Biochemist: The target is an MmcQ/YjbR family DNA-binding protein from Acidobacteriota.

Target sequence: MNIEQLRKYCLSFQGATEDIKWGADLCFSVGAKMFCVTGADGGGGMSFKCTPQKFDELIERQGIDPAAYVGRYKWVHISNQKAVTPKELKDLIAESYRLVFDKLPPNVKKSIS

Starting minibinder: QLLKWSEEMYRAYRDDGYLPRRPGPVEEELRKSGVSEEVRRAFREFLEALESGDEERIERALERFMRLLRRELRANQ

Here is the predicted structure of the unmutated complex.
């Protein structure tokens, strides 16, 4: 999945927006909360949220490492997409979106719906 | 650029629990700027904390860096 394919996929989720942050990264958000991050130049892999169980499984794979340093938020970084299938990658990103969306304040959820 | 990008990084940490793997653009902006050695040392400690993976050390180093950066940039106005 290249950067344009990732953009199209991430922006297909309801209420999703994109922004370039800290001069380097293209960030995808819903309700002002990030769910996916990638290098704006198409390099540097991608990061997203996952459940604690999925986190423990994914970080054992070569090419996937912990990304976030706050223990409550489980972010992984994929440096090598060979660590996942294209279908698995799409499912993981969709789950990241769902995890973020589900924790939004109710009034924010309503404004998106 | 330096303050804007540093604040974006800090907000991602506080709001999303995310830190960029390589804060290279912030590091480059620091090298171009005339910020004090105190601010530069705080950023170096933050980079070392990131390498360590120690969540408490990372948080302390980031908070100190942001505090010192904000203070210095305000003082230069």
């Amino acid at each position: 999945m290249n950067i344009e394919q990732l953009r199209k996929y991430c922006l297909s989720f309801q209420g999703a927006t994109e922004d370039i942050k800290w001069g380097a990264d293209l960030c995808f958000s819903v309700g002002a909360k990030m769910f996916c991050v990638t290098g704006a130049d198409g390099g540097g892999g991608m990061s997203f949220k996952c459940t604690p169980q999925k986190f423990d499984e994914l970080i054992e794979r070569q090419g996937i490492d912990p990304a976030a340093y706050v223990g409550r938020y489980k972010w992984v970084h994929i440096s090598n997409q060979k660590a996942v299938t294209p279908k698995e990658l799409k499912d993981l990103i969709a789950e990241s979106y769902r995890l973020v969306f589900d924790k939004l304040p109710p009034n924010v959820k309503k404004s998106i719906s | 650029q330096l303050l804007k990008w540093s604040e974006e990084m800090y907000r991602a940490y506080r709001d999303d629990g995310y830190l960029p793997r390589r804060p290279g653009p912030v590091e480059e902006e620091l090298r171009k700027s005339g910020v004090s050695e105190e601010v530069r040392r705080a950023f170096r400690e933050f980079l070392e904390a990131l390498e360590s993976g120690d969540e408490e050390r990372i948080e302390r180093a980031l908070e100190r860096f942001m505090r010192l950066l904000r203070r210095e940039l305000r003082a230069n106005q």

Structural biologist: All the structures and effects here are computed, not measured by experiment.

Biochemist: What does the first step, A12->I/P25->E in the binder, do?

Structural biologist: It is predicted to impair binding severely. In the starting design, A12 in helix 1 rests against target W22, and P25 in helix 2 lies against target G23 and A24. The variant cannot be placed reliably, so its contacts are unknown. Both originals are compact and may leave little room for more bulk or charge, but either replacement could be responsible.

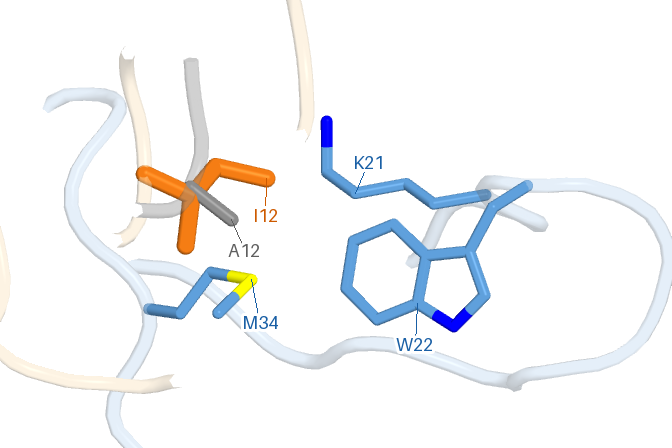
A12->I near target K21, W22 and M34, with the old side chain gray, the new one orange and target residues blue. Here and below, any dashes link polar atoms that lie close in one sampled model; the text follows the consensus of the predictions, so the two can differ.

Biochemist: And M9->R/Y18->F?

Structural biologist: Predicted binding falls sharply. R9 in helix 1 leans on target W22, which methionine only grazed. In the following loop, F18 keeps tyrosine's partners, target W22, M34, V37, S47 and W75, while binder E55 loses target Y69. The contacts don't explain so large a drop. The missing hydroxyl or a charge in greasy surroundings might matter.

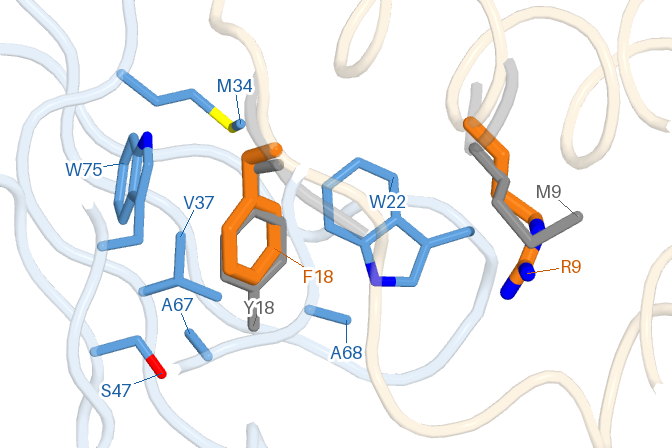
Y18->F and M9->R, with target W22, M34, V37, S47 and W75.

Biochemist: How about W5->P/R21->F?

Structural biologist: That pair is expected to impair binding greatly. W5 in helix 1 covers target W22 and G23, whereas proline reaches only W22. F21, in the loop, keeps arginine's contact with target H77 and adds A67, and binder R22 gains a salt bridge to target D25. Those gains may not offset losing a broad ring and putting proline in a helix.

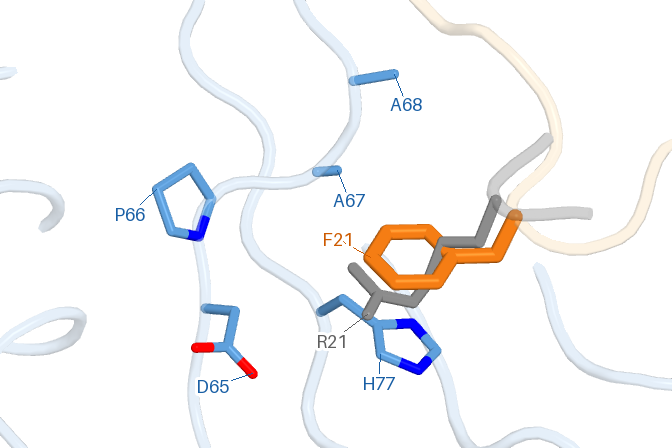
R21->F, with target P66, A67, A68 and H77.

Biochemist: What happens with E8->R/L50->R?

Structural biologist: The prediction is much weaker binding, with no trustworthy arrangement of the complex. E8 in helix 1 lies along target K21 and hydrogen-bonds to the backbone of target W22, while L50 in helix 3 just brushes target Y69. Arginine at 8 would bring a positive charge next to a lysine, a plausible cost, though not separable from the other replacement.

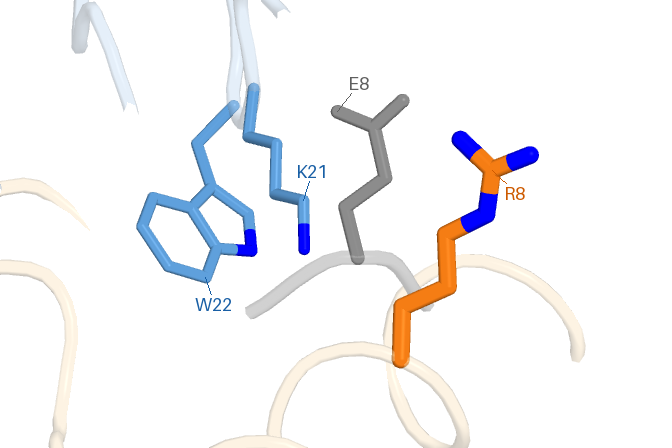
E8->R beside target K21 and W22.

Biochemist: And D16->L by itself?

Structural biologist: It is predicted to impair binding heavily. D16, late in helix 1, touches target M34 and hydrogen-bonds to its backbone, while its own backbone bonds to target W75. Leucine contacts target K33, M34 and W75 but makes neither bond. Binder D15 also trades its backbone bond to target K33 for a salt bridge. I infer that nonpolar contact is a poor substitute for this polar network.

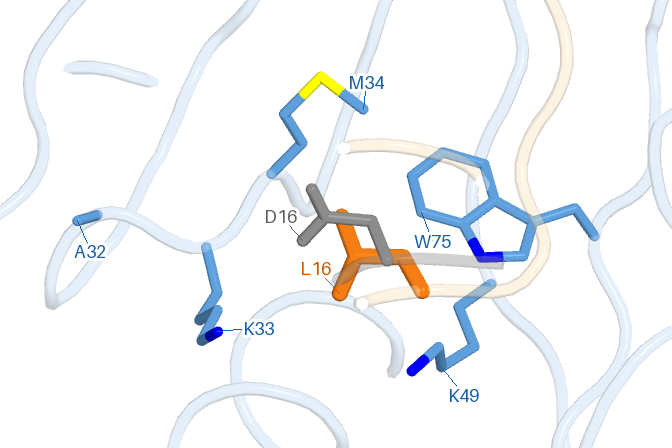
D16->L, with target K33, M34 and W75.

Biochemist: What comes of Y13->P/R21->E?

Structural biologist: A large loss of predicted binding. Y13 in helix 1 sits against target V70, and binder R21 against target H77, but the variant has no dependable placement. Proline lacks the backbone NH that a helix needs and may distort helix 1. The charge reversal in the loop could also contribute.

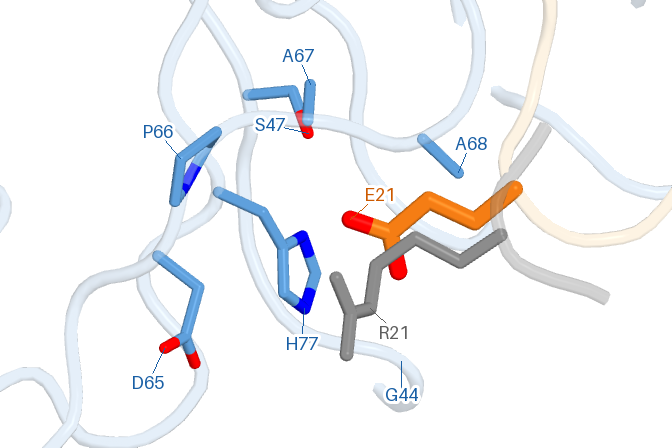
R21->E, with target D65, P66, A67, A68 and H77.

Biochemist: How does A12->M fare?

Structural biologist: This single replacement is predicted to impair binding severely. Methionine gives up alanine's contact with target W22 and reaches target K21 and M34. The surroundings rearrange: binder Y18 loses target W22 and binder P25 loses target G23, although binder E8 and P23 now touch that tryptophan and binder L19 gains a backbone bond to target A68. Position 12 apparently needs to stay small, which also fits the isoleucine variant.

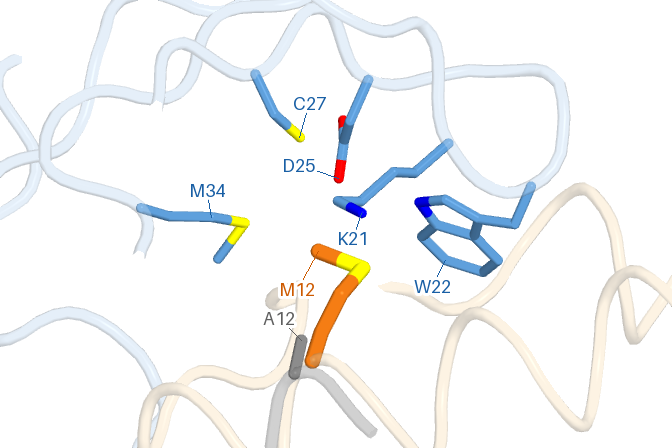
A12->M, with target K21, W22 and M34.

Biochemist: What about M9->L/Y13->F?

Structural biologist: Together they are predicted to improve binding, and both enter the working design. L9 settles against target W22, which methionine hardly reached, and F13 keeps tyrosine's contact with target V70. Leucine suits both a helix and an aromatic face. The arginine variant also reached W22, so the kind of side chain may matter more than mere contact, but neither replacement can take sole credit.

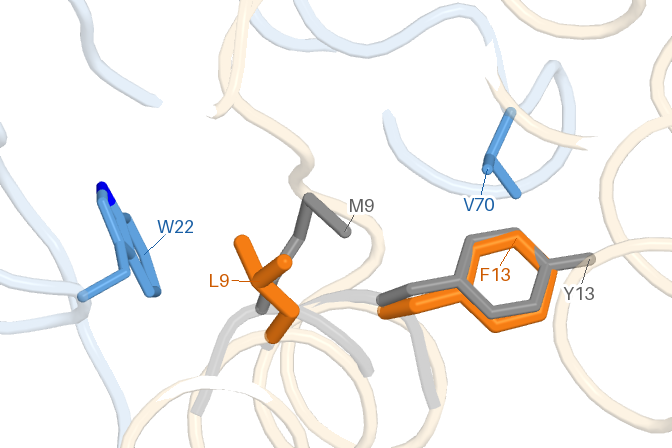
Y13->F and M9->L, with target W22 and V70.

Biochemist: From that working design, what does D16->N/G53->A do?

Structural biologist: Modelled binding weakens greatly. N16 touches target W75 but loses aspartate's hydrogen bonds to target M34 and W75. Binder D15 again swaps its backbone bond to target K33 for a salt bridge, and binder Y18 adds target A67. Loop position 53 skims target Y69 either way. Asparagine is about aspartate's size, so the carboxylate itself may matter, though the alanine could share the blame.

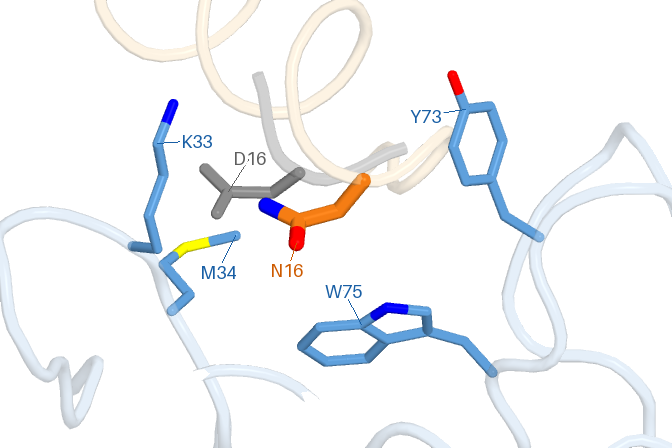
D16->N, with target K33, M34, Y73 and W75.

Biochemist: And L19->F/P25->E?

Structural biologist: They are predicted to impair binding drastically, leaving the binder's position uncertain. Loop residue L19 has only a glancing contact with target A68, while P25 fits against target G23 and A24. A charged, flexible glutamate may suit that small-residue surface less than proline's ring does, but the phenylalanine is a confounder.

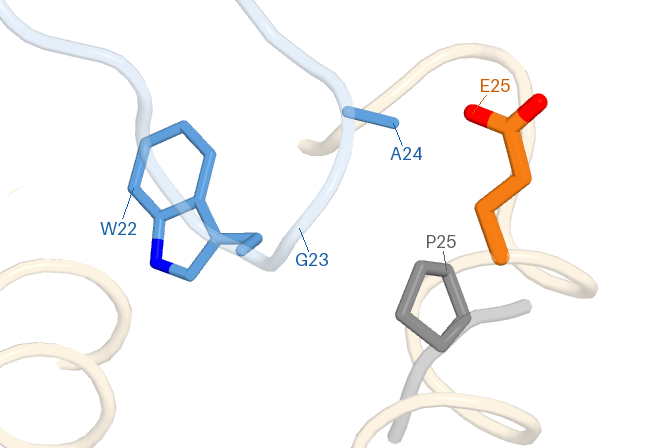
P25->E, with target W22, G23 and A24.

Biochemist: What does L50->E do alone?

Structural biologist: It brings a steep drop in predicted binding. Leucine hardly meets target Y69, and glutamate hardly meets target A68. Elsewhere, binder L9 loses target W22 and binder R22 gains a salt bridge to target D41. The local contacts explain little. Perhaps leucine supports the binder's own fold, which would also fit the earlier arginine variant.

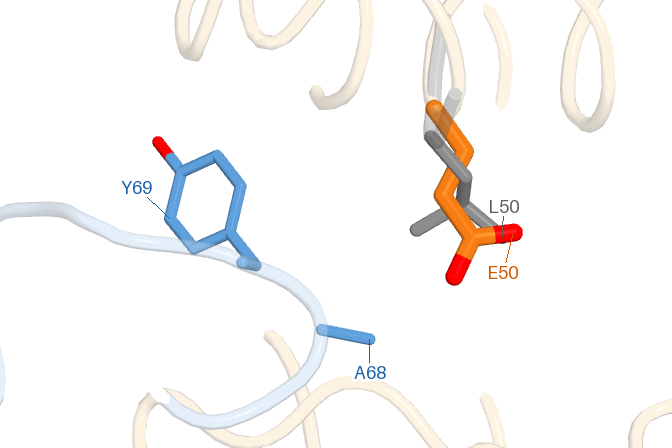
L50->E near target A68 and Y69.

Biochemist: How does D16->V/P25->E turn out?

Structural biologist: Binding is expected to be far weaker, and no reliable complex emerges. Valine's side chain cannot make aspartate's hydrogen bond to the backbone of target M34, and glutamate removes the proline lying against target G23 and A24. Either might be enough.

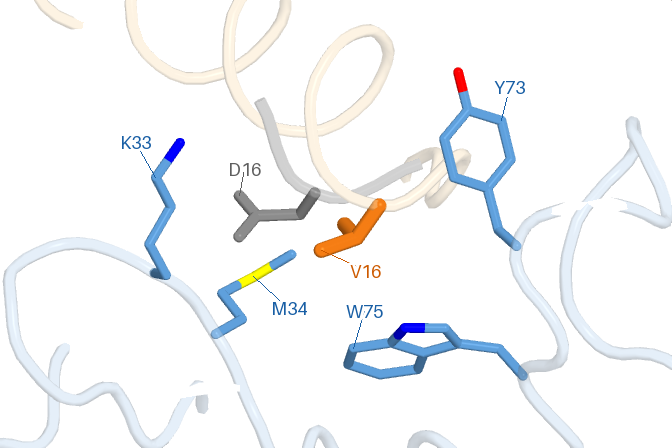
D16->V, with target K33, M34, Y73 and W75.

Biochemist: And R14->Q/I58->Y?

Structural biologist: This step is predicted to impair binding strongly. Q14 in helix 1 gains a backbone hydrogen bond to target Y73, which arginine only brushed. In helix 4, Y58 meets target V70, whereas isoleucine met Y69. Meanwhile binder E8 loses target K21, and binder D15 and D16 lose their bonds to target K33 and M34. The larger ring may shift the binder, though that is only an inference.

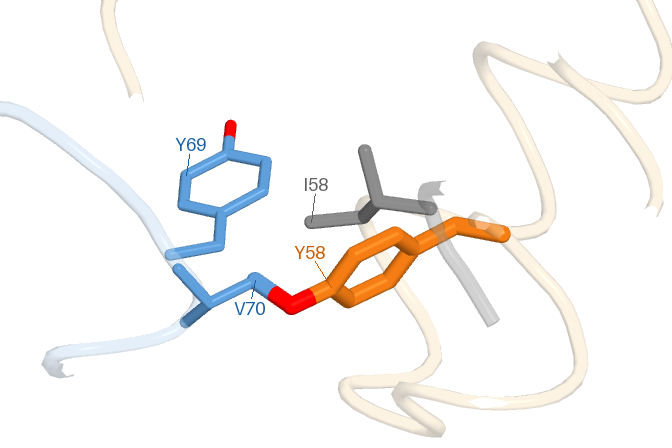
I58->Y beside target Y69 and V70.

Biochemist: What is the effect of Y18->R/R21->L?

Structural biologist: Predicted binding suffers badly, and the variant finds no convincing position. Y18 nestles among target W22, M34, V37, S47 and W75, whereas binder R21 by now scarcely reaches target H77. Putting a charge into that mostly nonpolar pocket is the likelier cause.

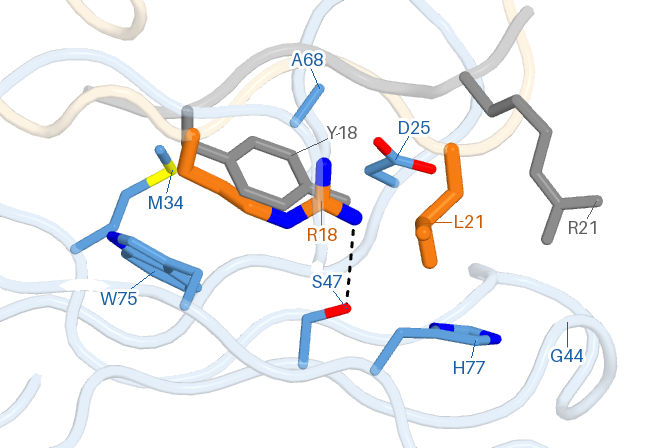
Y18->R and R21->L, with target M34, S47, W75 and H77.

Biochemist: What about F13->K?

Structural biologist: It is predicted to improve binding, so the working design takes it. Phenylalanine lay against target V70, while lysine lies against target Y69. Its long aliphatic stem can rest on an aromatic ring with the charge exposed or near the ring face, which may explain the gain. Position 13 evidently doesn't require a ring, and unlike proline, lysine is comfortable in a helix.

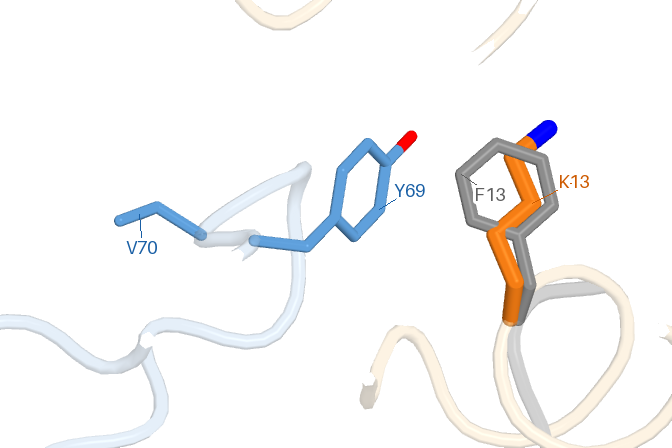
F13->K, with target Y69 and V70.

Biochemist: And D16->F/Y18->G?

Structural biologist: The pair is expected to impair binding severely, with no credible placement. Phenylalanine cannot supply D16's side-chain bond to the backbone of target M34, and glycine leaves nothing to fill Y18's pocket around target W22, M34, V37 and W75. Two central interactions are probably lost at once.

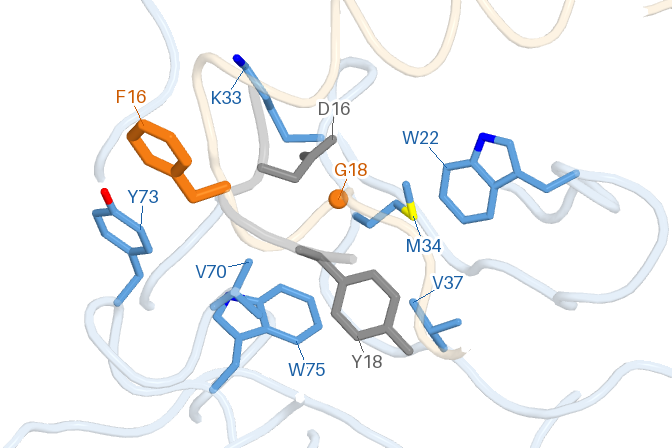
D16->F and Y18->G, with target W22, K33, M34, V37 and W75.

Biochemist: How does G17->Y compare?

Structural biologist: It is predicted to impair binding, though less than the earlier setbacks. G17, in the loop after helix 1, lightly skirts target Y69, V70, Y73 and W75. Tyrosine makes a firmer contact with target Y73, yet that doesn't pay. Glycine may allow a backbone turn between binder D16 and Y18 that a larger residue strains.

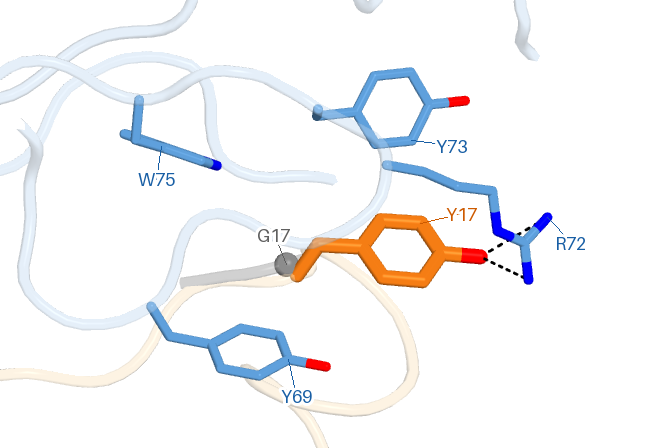
G17->Y, with target Y69, R72, Y73 and W75.

Biochemist: What follows from L30->I/E55->K?

Structural biologist: The two are predicted to improve binding and join the working design. Position 30 in helix 2 has no lasting target contact with either residue. In helix 4, E55 touched target Y69 and hydrogen-bonded to the backbone of target G71; lysine drops that bond and lies against both residues. Its long chain may fit that loop better, although I30 could help through the binder's fold.

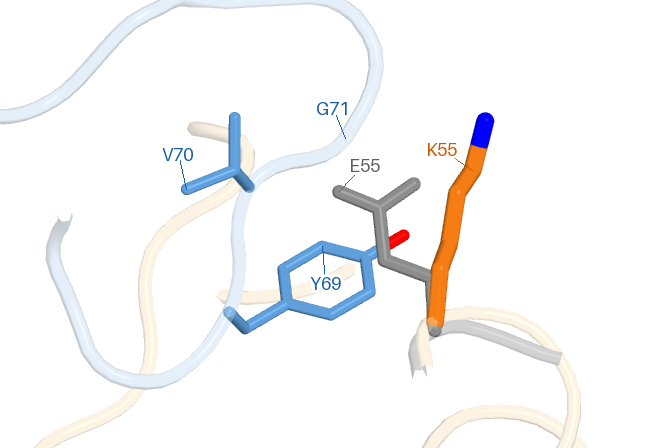
E55->K, with target Y69, V70 and G71.

Biochemist: And P20->A/K55->P?

Structural biologist: Predicted binding deteriorates greatly, and the new contacts cannot be assigned with confidence. Loop residue P20 rests on target W22, and K55 on target Y69 and G71. Alanine would loosen the loop and offer less surface to the tryptophan, while proline would remove lysine's reach. Their shares can't be separated.

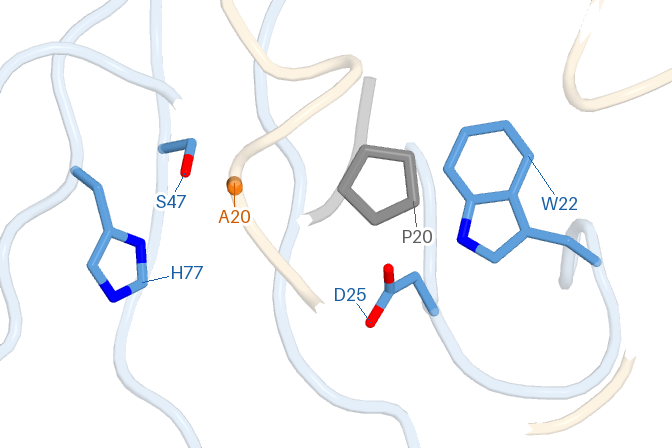
P20->A, with the variant laid onto the earlier design's pose, near target W22, D25, S47 and H77.

Biochemist: Which design is best overall?

Structural biologist: The one carrying M9->L/Y13->K/L30->I/E55->K. It is predicted to bind far better than the start, with a confidently modelled interface.

Final sequence: QLLKWSEELYRAKRDDGYLPRRPGPVEEEIRKSGVSEEVRRAFREFLEALESGDKERIERALERFMRLLRRELRANQ

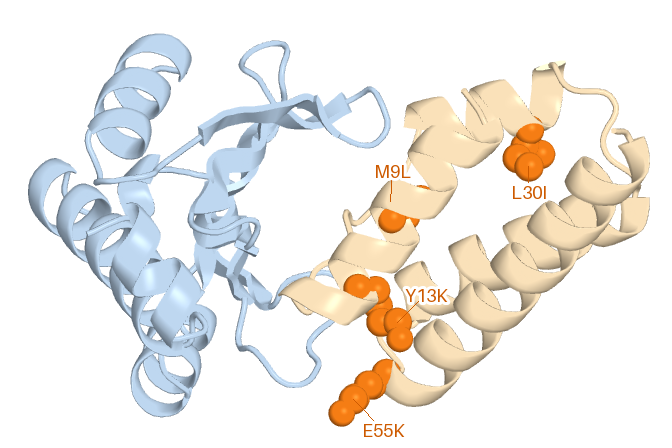
The final complex, with the target pale blue, the binder pale orange and side chains that differ from the start as orange spheres.

Biochemist: So what does this target want from a binder?

Structural biologist: The predictions favor surrounding target W22 with mostly nonpolar side chains: binder W5, L9, a small A12, and prolines at 20 and 25. Binder E8 bonds to that tryptophan's backbone, and Y18 fills the adjoining pocket formed with target M34, V37, S47 and W75. They favor aspartate at binder 16, hydrogen-bonding to target M34 and W75, with D15's backbone bonded to target K33 and glycine at 17. Around target Y69, they favor lysines at binder 13 and 55, supported by L19, I58 and a hydrogen bond from E59.

On the evidence of single replacements, they disfavor bulk at binder 12 or 17, a greasy residue at 16 and an acidic one at 50. Paired replacements suggest, less firmly, avoiding new prolines in the helices, glutamate at 25, arginine at 8 or 9, and any change to Y18. Extra contacts that come at the expense of the existing fit around target W22, K33 and M34 are not favored.